Interviewer: The target is the ARID domain of human AT-rich interactive domain-containing protein 2, and the site is a patch of helices and flanking loops.

The target sequence is: RRKGLAFLDELRQFHHSRGSPFKKIPAVGGKELDLHGLYTRVTTLGGFAKVSEKNQWGEIVEEFNFPRSCSNAAFALKQYYLRYLEKYEKVHH

The starting 85-residue minibinder is: SYMTKKEMKAEFLEMHKQFMEEFGITADEVEEIIEEALDEVFEELDLDDDYDFEDDEDQFMEMLDKVMARIDELMEAKKAAKAAQ

A model of the two together, with the target as the first chain:
């Protein structure tokens, strides 16, 4: 909980300093996305490029327990990572 | 960079193949739902069909969120309609 809040603050500051601020945390299937959890899992697997190369986005989706009605979860997670996390990853990893 | 409206249509159609088979929804019905969702959201956000999202990443994410939510809504309605038959 505390790590997630601190991460989110740091991520917002990162994007603000780059001129790419964001206001809204994305939702998938009506549930607010855990950006810290997503970042942690993707970087553990070797980063955005590696996960995409190995086609592992579907595996990550299963760990997030999205509702069955969310048929586009893997695609959404990849796009949200690109928007919010990929540049942060390049700088901090 | 970000997908065009046409590319998104193709991607969503591919992603719904399993849903189609499970609930007896035809490819034509899914295509119509996806086009309706894209058209409705692009109109709501006042976007041209070939709008370039590259300089407006937040607009792309807002559009994507709204389109996926609308597709899910329409697909659930179609599923319910099939179950009533």
């Amino acid at each position: 909980r505390r790590k997630g809040l601190a991460f989110l603050d740091e991520l917002r500051q990162f994007h603000h300093s780059r001129g790419s601020p964001f206001k809204k945390i994305p939702a998938v299937g009506g549930k607010e996305l855990d950006l810290h959890g997503l970042y942690t899992r993707v970087t553990t697997l070797g980063g955005f490029a590696k996960v995409s190369e190995k086609n592992q986005w579907g595996e990550i989706v299963e760990e997030f327990n999205f509702p069955r009605s969310c048929s586009n979860a893997a695609f959404a997670l990849k796009q949200y990572y690109l928007r919010y996390l990929e540049k942060y990853e390049k700088v901090h990893h | 960079s970000y997908m065009t409206k046409k590319e998104m249509k193709a991607e969503f159609l591919e992603m719904h193949k399993q849903f189609m088979e499970e609930f007896g929804i035809t490819a034509d019905e899914v295509e119509e739902i996806i086009e309706e969702a894209l058209d409705e959201v692009f109109e709501e956000l006042d976007l041209d069909d070939d709008y370039d999202f590259e300089d407006d990443e937040d607009q792309f994410m807002e559009m994507l969120d709204k389109v996926m939510a609308r597709i899910d809504e329409l697909m659930e309605a179609k599923k319910a309609a099939k179950a009533a038959q």

How do they meet?

Designer: Binder helix 1 lies against target Asn72 and Phe75, while helix 3 reaches target Gln79, Tyr80 and Arg83. All structures and effects here are computed predictions, plausible but not verified by measurement.

Interviewer: Each mutant builds on the parent, the best design so far. What does Y2W+D65L do?

Designer: It is predicted to be deleterious. In the parent, loop residue Tyr2 grazes target Arg83, and Asp65 in helix 3 grazes target Ala27 and Tyr80. The mutant cannot be placed reliably, so the cause is unclear.

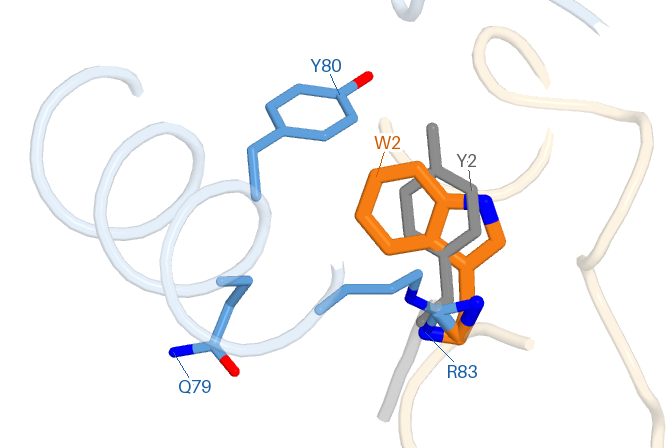
Y2W near target Gln79, Tyr80 and Arg83, with the old side chain gray, the new one orange and target residues blue. Dashes in these pictures mark polar contacts in a single prediction; some don't hold up in repeat predictions, and the text doesn't count them.

Interviewer: And M15Y+D72N?

Designer: A weaker binder is expected. Met15 in helix 1 normally rests on target Asn72 and Phe75, and Asp72 in helix 3 skims the target's Ser71 loop. Rigid tyrosine may fit poorly, but the new arrangement is uncertain.

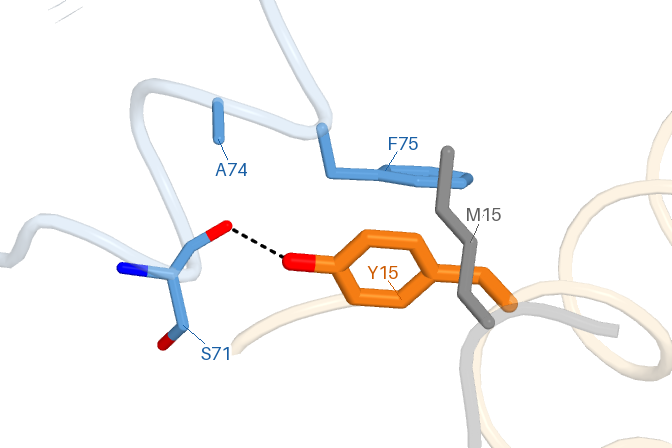
M15Y beside target Ser71, Ala74 and Phe75.

Interviewer: What about E11I+D58F+M61G?

Designer: This is predicted to be deleterious. It replaces Glu11, which touches target Phe75, Asp58, which forms a salt bridge with target Arg83, and Met61, which covers target Tyr80 and Arg83. Glycine may also loosen helix 3, though no dependable binding geometry emerges.

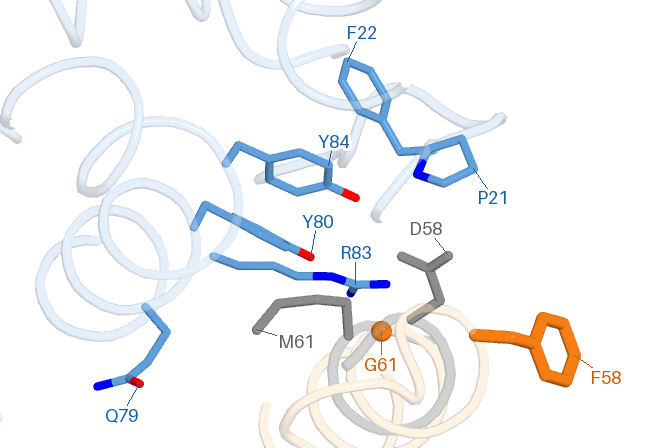
M61G+D58F with target Phe22, Tyr80 and Arg83.

Interviewer: Y2E+L64W?

Designer: The mutant is expected to bind more weakly. The parent's Leu64, in helix 3, sits against target Phe75 and Gln79. Tryptophan may be too bulky there, but its contacts cannot be trusted.

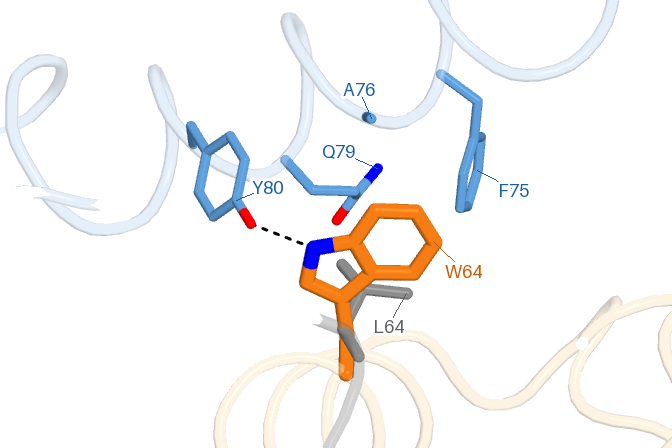
L64W among target Phe75, Ala76, Gln79 and Tyr80.

Interviewer: What does M75Y do?

Designer: It is predicted to be slightly beneficial and is kept. Neither side chain at this helix 3 position holds a stable target contact, so the effect may be indirect. Elsewhere, binder Glu11 gains a salt bridge with target Lys78.

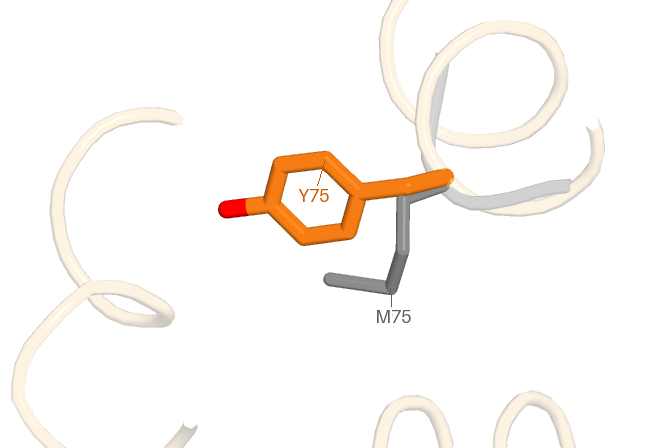
M75Y, with no target residue close enough to draw.

Interviewer: And M61D?

Designer: The prediction is neutral, so the parent stays. Methionine touches target Pro26 and Tyr80. Aspartate gives up the proline but hydrogen-bonds to the tyrosine, apparently an even trade.

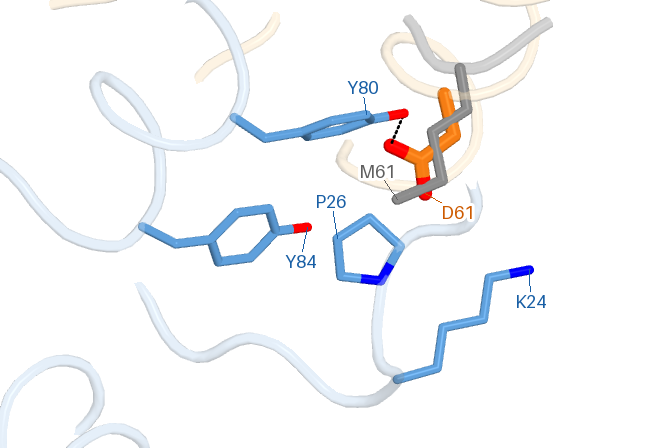
M61D near target Pro26 and Tyr80.

Interviewer: What about E57L+M61D?

Designer: This is expected to be a stronger binder and becomes the parent. In helix 3, Glu57 touches just target Phe22. Leucine nestles among target His15, Ser20, Phe22, Arg83 and Tyr84, and its backbone hydrogen-bonds to that tyrosine. Asp61 again bonds to target Tyr80. Since M61D alone is neutral, the gain probably comes from leucine filling this largely aromatic pocket.

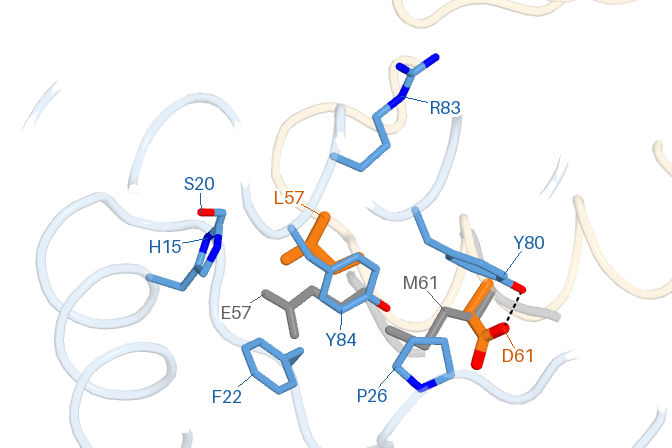
E57L+M61D with target His15, Phe22, Tyr80 and Tyr84.

Interviewer: Q18K+D55N?

Designer: The pair is predicted to be neutral and is dropped. Binder position 18, in helix 1, makes no lasting contact either way, and loop position 55 only brushes the area around target Gly19 and Ser20.

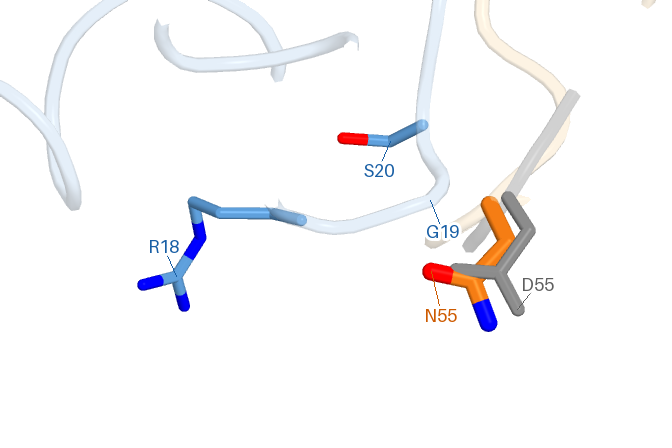
D55N beside target Arg18, Gly19 and Ser20.

Interviewer: How does F12L+H16N+D46G fare?

Designer: It is predicted to be beneficial, and all three carry forward. In helix 1, Leu12 retains the contact with target Phe75, and Asn16 the hydrogen bond to target Asn72. Loop position 46 remains uninvolved. Smaller side chains may let the binder settle better, since its Glu11 regains a salt bridge with target Lys78 and its Asp72 bonds to the backbone of target Ser71.

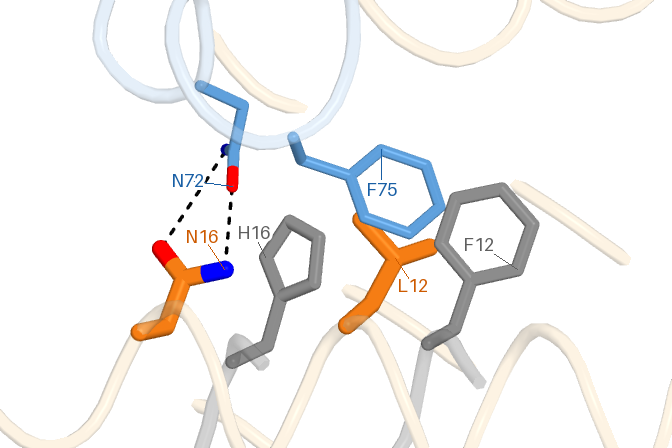
H16N+F12L against target Asn72 and Phe75.

Interviewer: And L12K+D61V?

Designer: A slightly weaker binder is expected. Lys12 adds a hydrogen bond to target Asn72, but Val61 touches target Pro26 and Tyr84 without aspartate's bond to target Tyr80. Binder Glu54 also loses its salt bridge with target Lys87, so the losses may outweigh the gain.

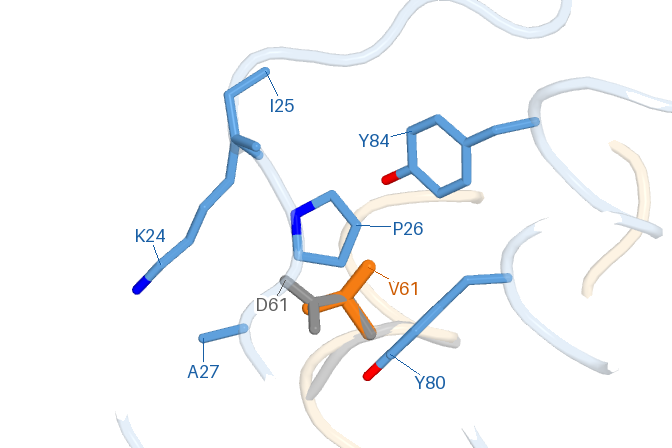
D61V near target Pro26, Tyr80 and Tyr84.

Interviewer: What about D61Y+I71T?

Designer: The pair is predicted to be beneficial and is adopted. Tyr61 exchanges the hydrogen bond for broader packing across target Lys24, Pro26, Ala27 and Tyr80. In helix 3, Ile71 grazes target Asn72, while threonine has no persistent contact. Either substitution could be responsible.

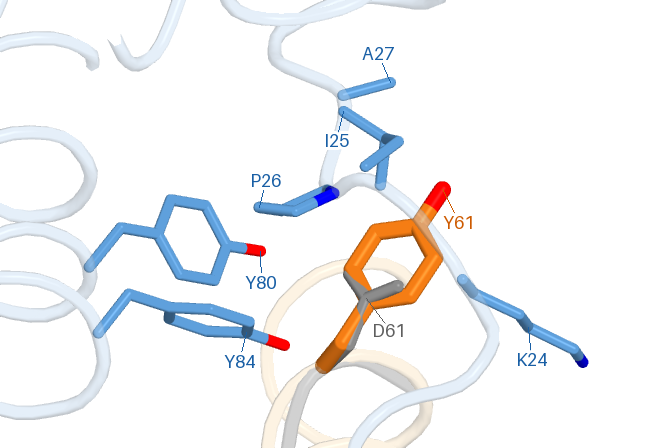
D61Y with target Lys24, Pro26, Ala27 and Tyr80.

Interviewer: N16H+F60W+L64I?

Designer: That is predicted to be deleterious. His16 touches target Phe75 instead of bonding to target Asn72. In helix 3, Trp60 keeps phenylalanine's contacts and adds target Tyr84. Ile64 loses leucine's hold on target Phe75 and Ala76 and hardly reaches target Tyr80, suggesting that the branching pattern matters.

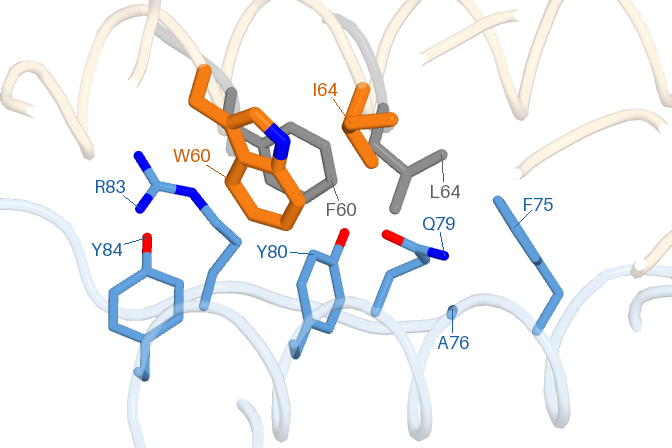
F60W+L64I along target Phe75, Ala76, Tyr80 and Tyr84.

Interviewer: What does D58M+D65V do?

Designer: It is expected to give a far weaker binder. Asp58, in helix 3, hydrogen-bonds to the backbone of target Lys23 and Lys24. Methionine still lies on that loop but loses those bonds, the likeliest cause, as binder position 65 has only marginal contact before and after.

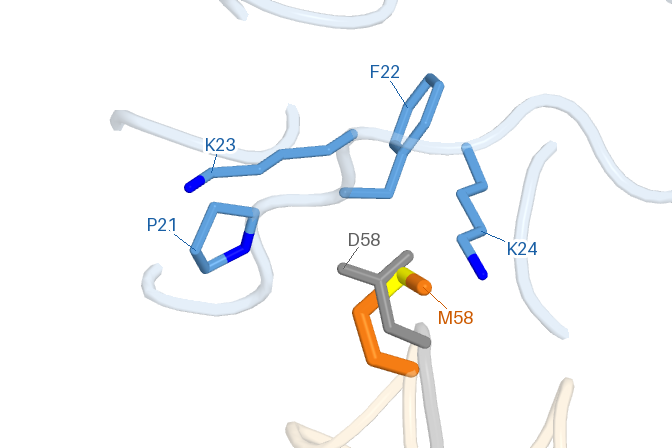
D58M beside target Phe22, Lys23 and Lys24.

Interviewer: And D65Q+M68N?

Designer: Stronger binding is expected, making this the parent. In helix 3, Met68 simply leans on target Asn72, whereas asparagine also hydrogen-bonds to it, plausibly a better match for an amide. Gln65 only skims target Tyr80.

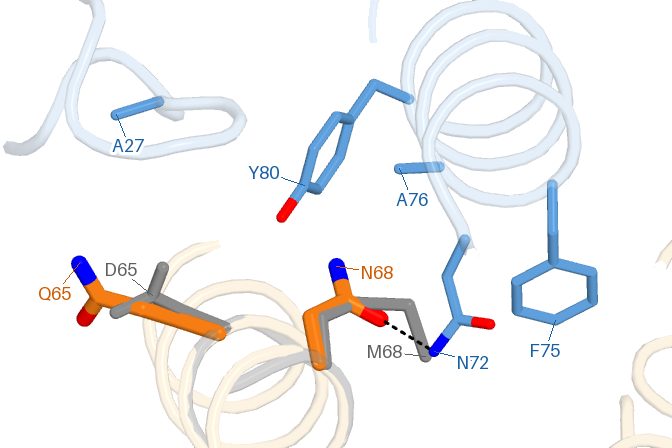
M68N+D65Q with target Ala27, Asn72 and Tyr80.

Interviewer: What about D55N+Y61D?

Designer: It is predicted to be beneficial, and both are kept. Asn55 touches target Ser20 just as aspartate does. Asp61 recovers the hydrogen bond to target Tyr80 but surrenders target Lys24 and Ala27. These contacts don't clearly explain the gain, and they caution against crediting tyrosine for the earlier one.

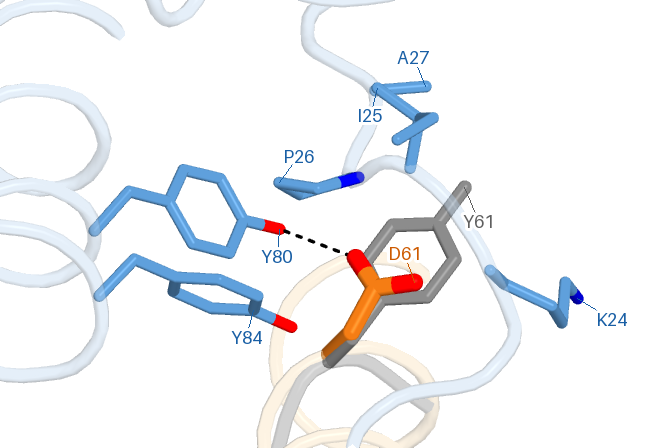
Y61D near target Lys24, Pro26, Ala27 and Tyr80.

Interviewer: F53S+D61S+N68Q?

Designer: The combination is predicted to be deleterious. Loop residue Ser53 bonds to target Arg83, which phenylalanine scarcely reaches. However, Ser61 loses target Tyr80, and the longer Gln68 leaves target Asn72 for the backbone of target Gly29 and Ser71. Reach seems to matter alongside polarity.

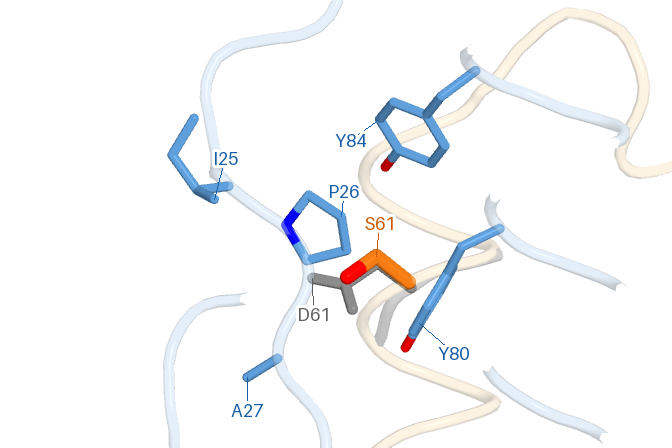
D61S beside target Pro26 and Tyr80.

Interviewer: How does L12F+N55D fare?

Designer: It is expected to be a weaker binder. Phe12 touches target Asn72 and Phe75 as leucine does, while Asp55 loosens from target Ser20. Binder Met3 and Met8 lose target Phe75, and binder Asn16 loses its hydrogen bond, perhaps because the larger ring crowds its neighbors.

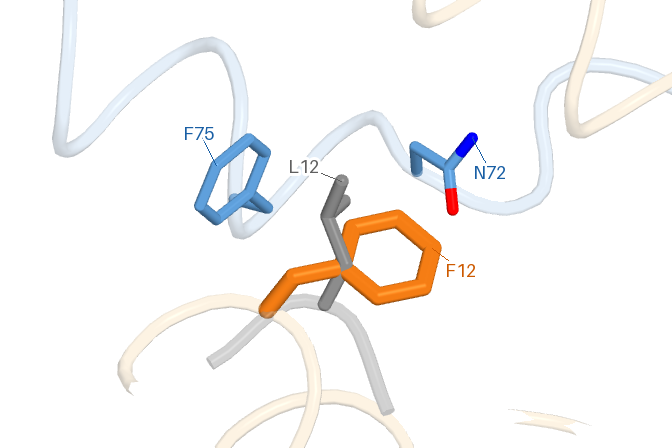
L12F against target Asn72 and Phe75.

Interviewer: And D72T?

Designer: This substitution is predicted to be strongly deleterious. Threonine keeps aspartate's hydrogen bonds to target Ser71 and adds one to the backbone of target Ser69, so local contacts don't explain it. Aspartate's charge may matter, or threonine may suit the helix less well.

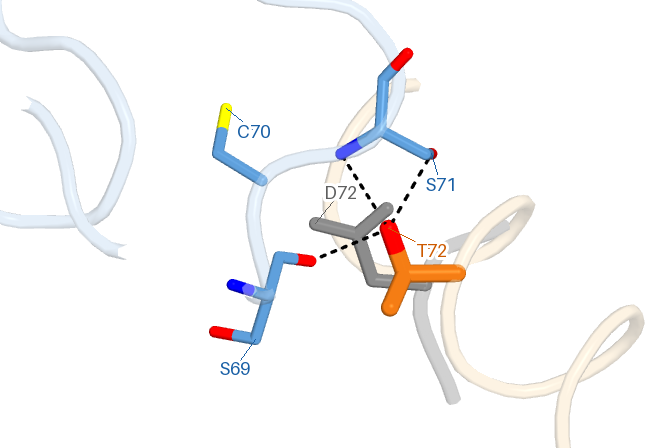
D72T with target Ser69, Cys70 and Ser71.

Interviewer: Which design is best overall?

Designer: The parent that follows D55N+Y61D. It has a confidently modelled interface and is expected to be a far stronger binder than the start. Its sequence is: SYMTKKEMKAELLEMNKQFMEEFGITADEVEEIIEEALDEVFEELGLDDDYDFENDLDQFDEMLQKVNARTDELYEAKKAAKAAQ

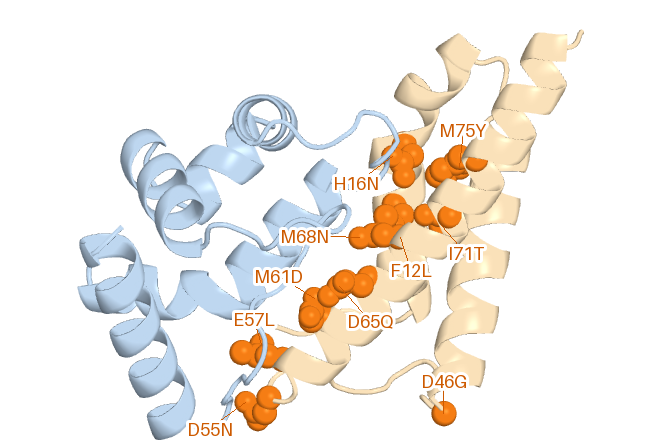
The final complex, with the target pale blue, the binder pale orange and side chains that differ from the start as orange spheres.

Interviewer: What does this target want from a binder?

Designer: The predictions favor a hydrophobic face on helix 3: Leu57 in the pocket by target Phe22 and Tyr84, with Phe60 and Leu64 around target Tyr80. From helix 1, Leu12 and Met15 cover target Phe75.

Around these, they favor short polar side chains: Asp58 for the backbone of target Lys23 and Lys24, Asn16 and Asn68 for target Asn72, and Asp72 for target Ser71. Binder Glu11 and Glu54 pair with target Lys78 and Lys87, and binder position 61 accepts aspartate or tyrosine, both of which reach target Tyr80.

They clearly disfavor threonine at binder position 72. More tentatively, since these come in combined substitutions, they argue against hydrophobic residues at 58, glycine, serine or valine at 61, phenylalanine at 12, and tryptophan or isoleucine at 64.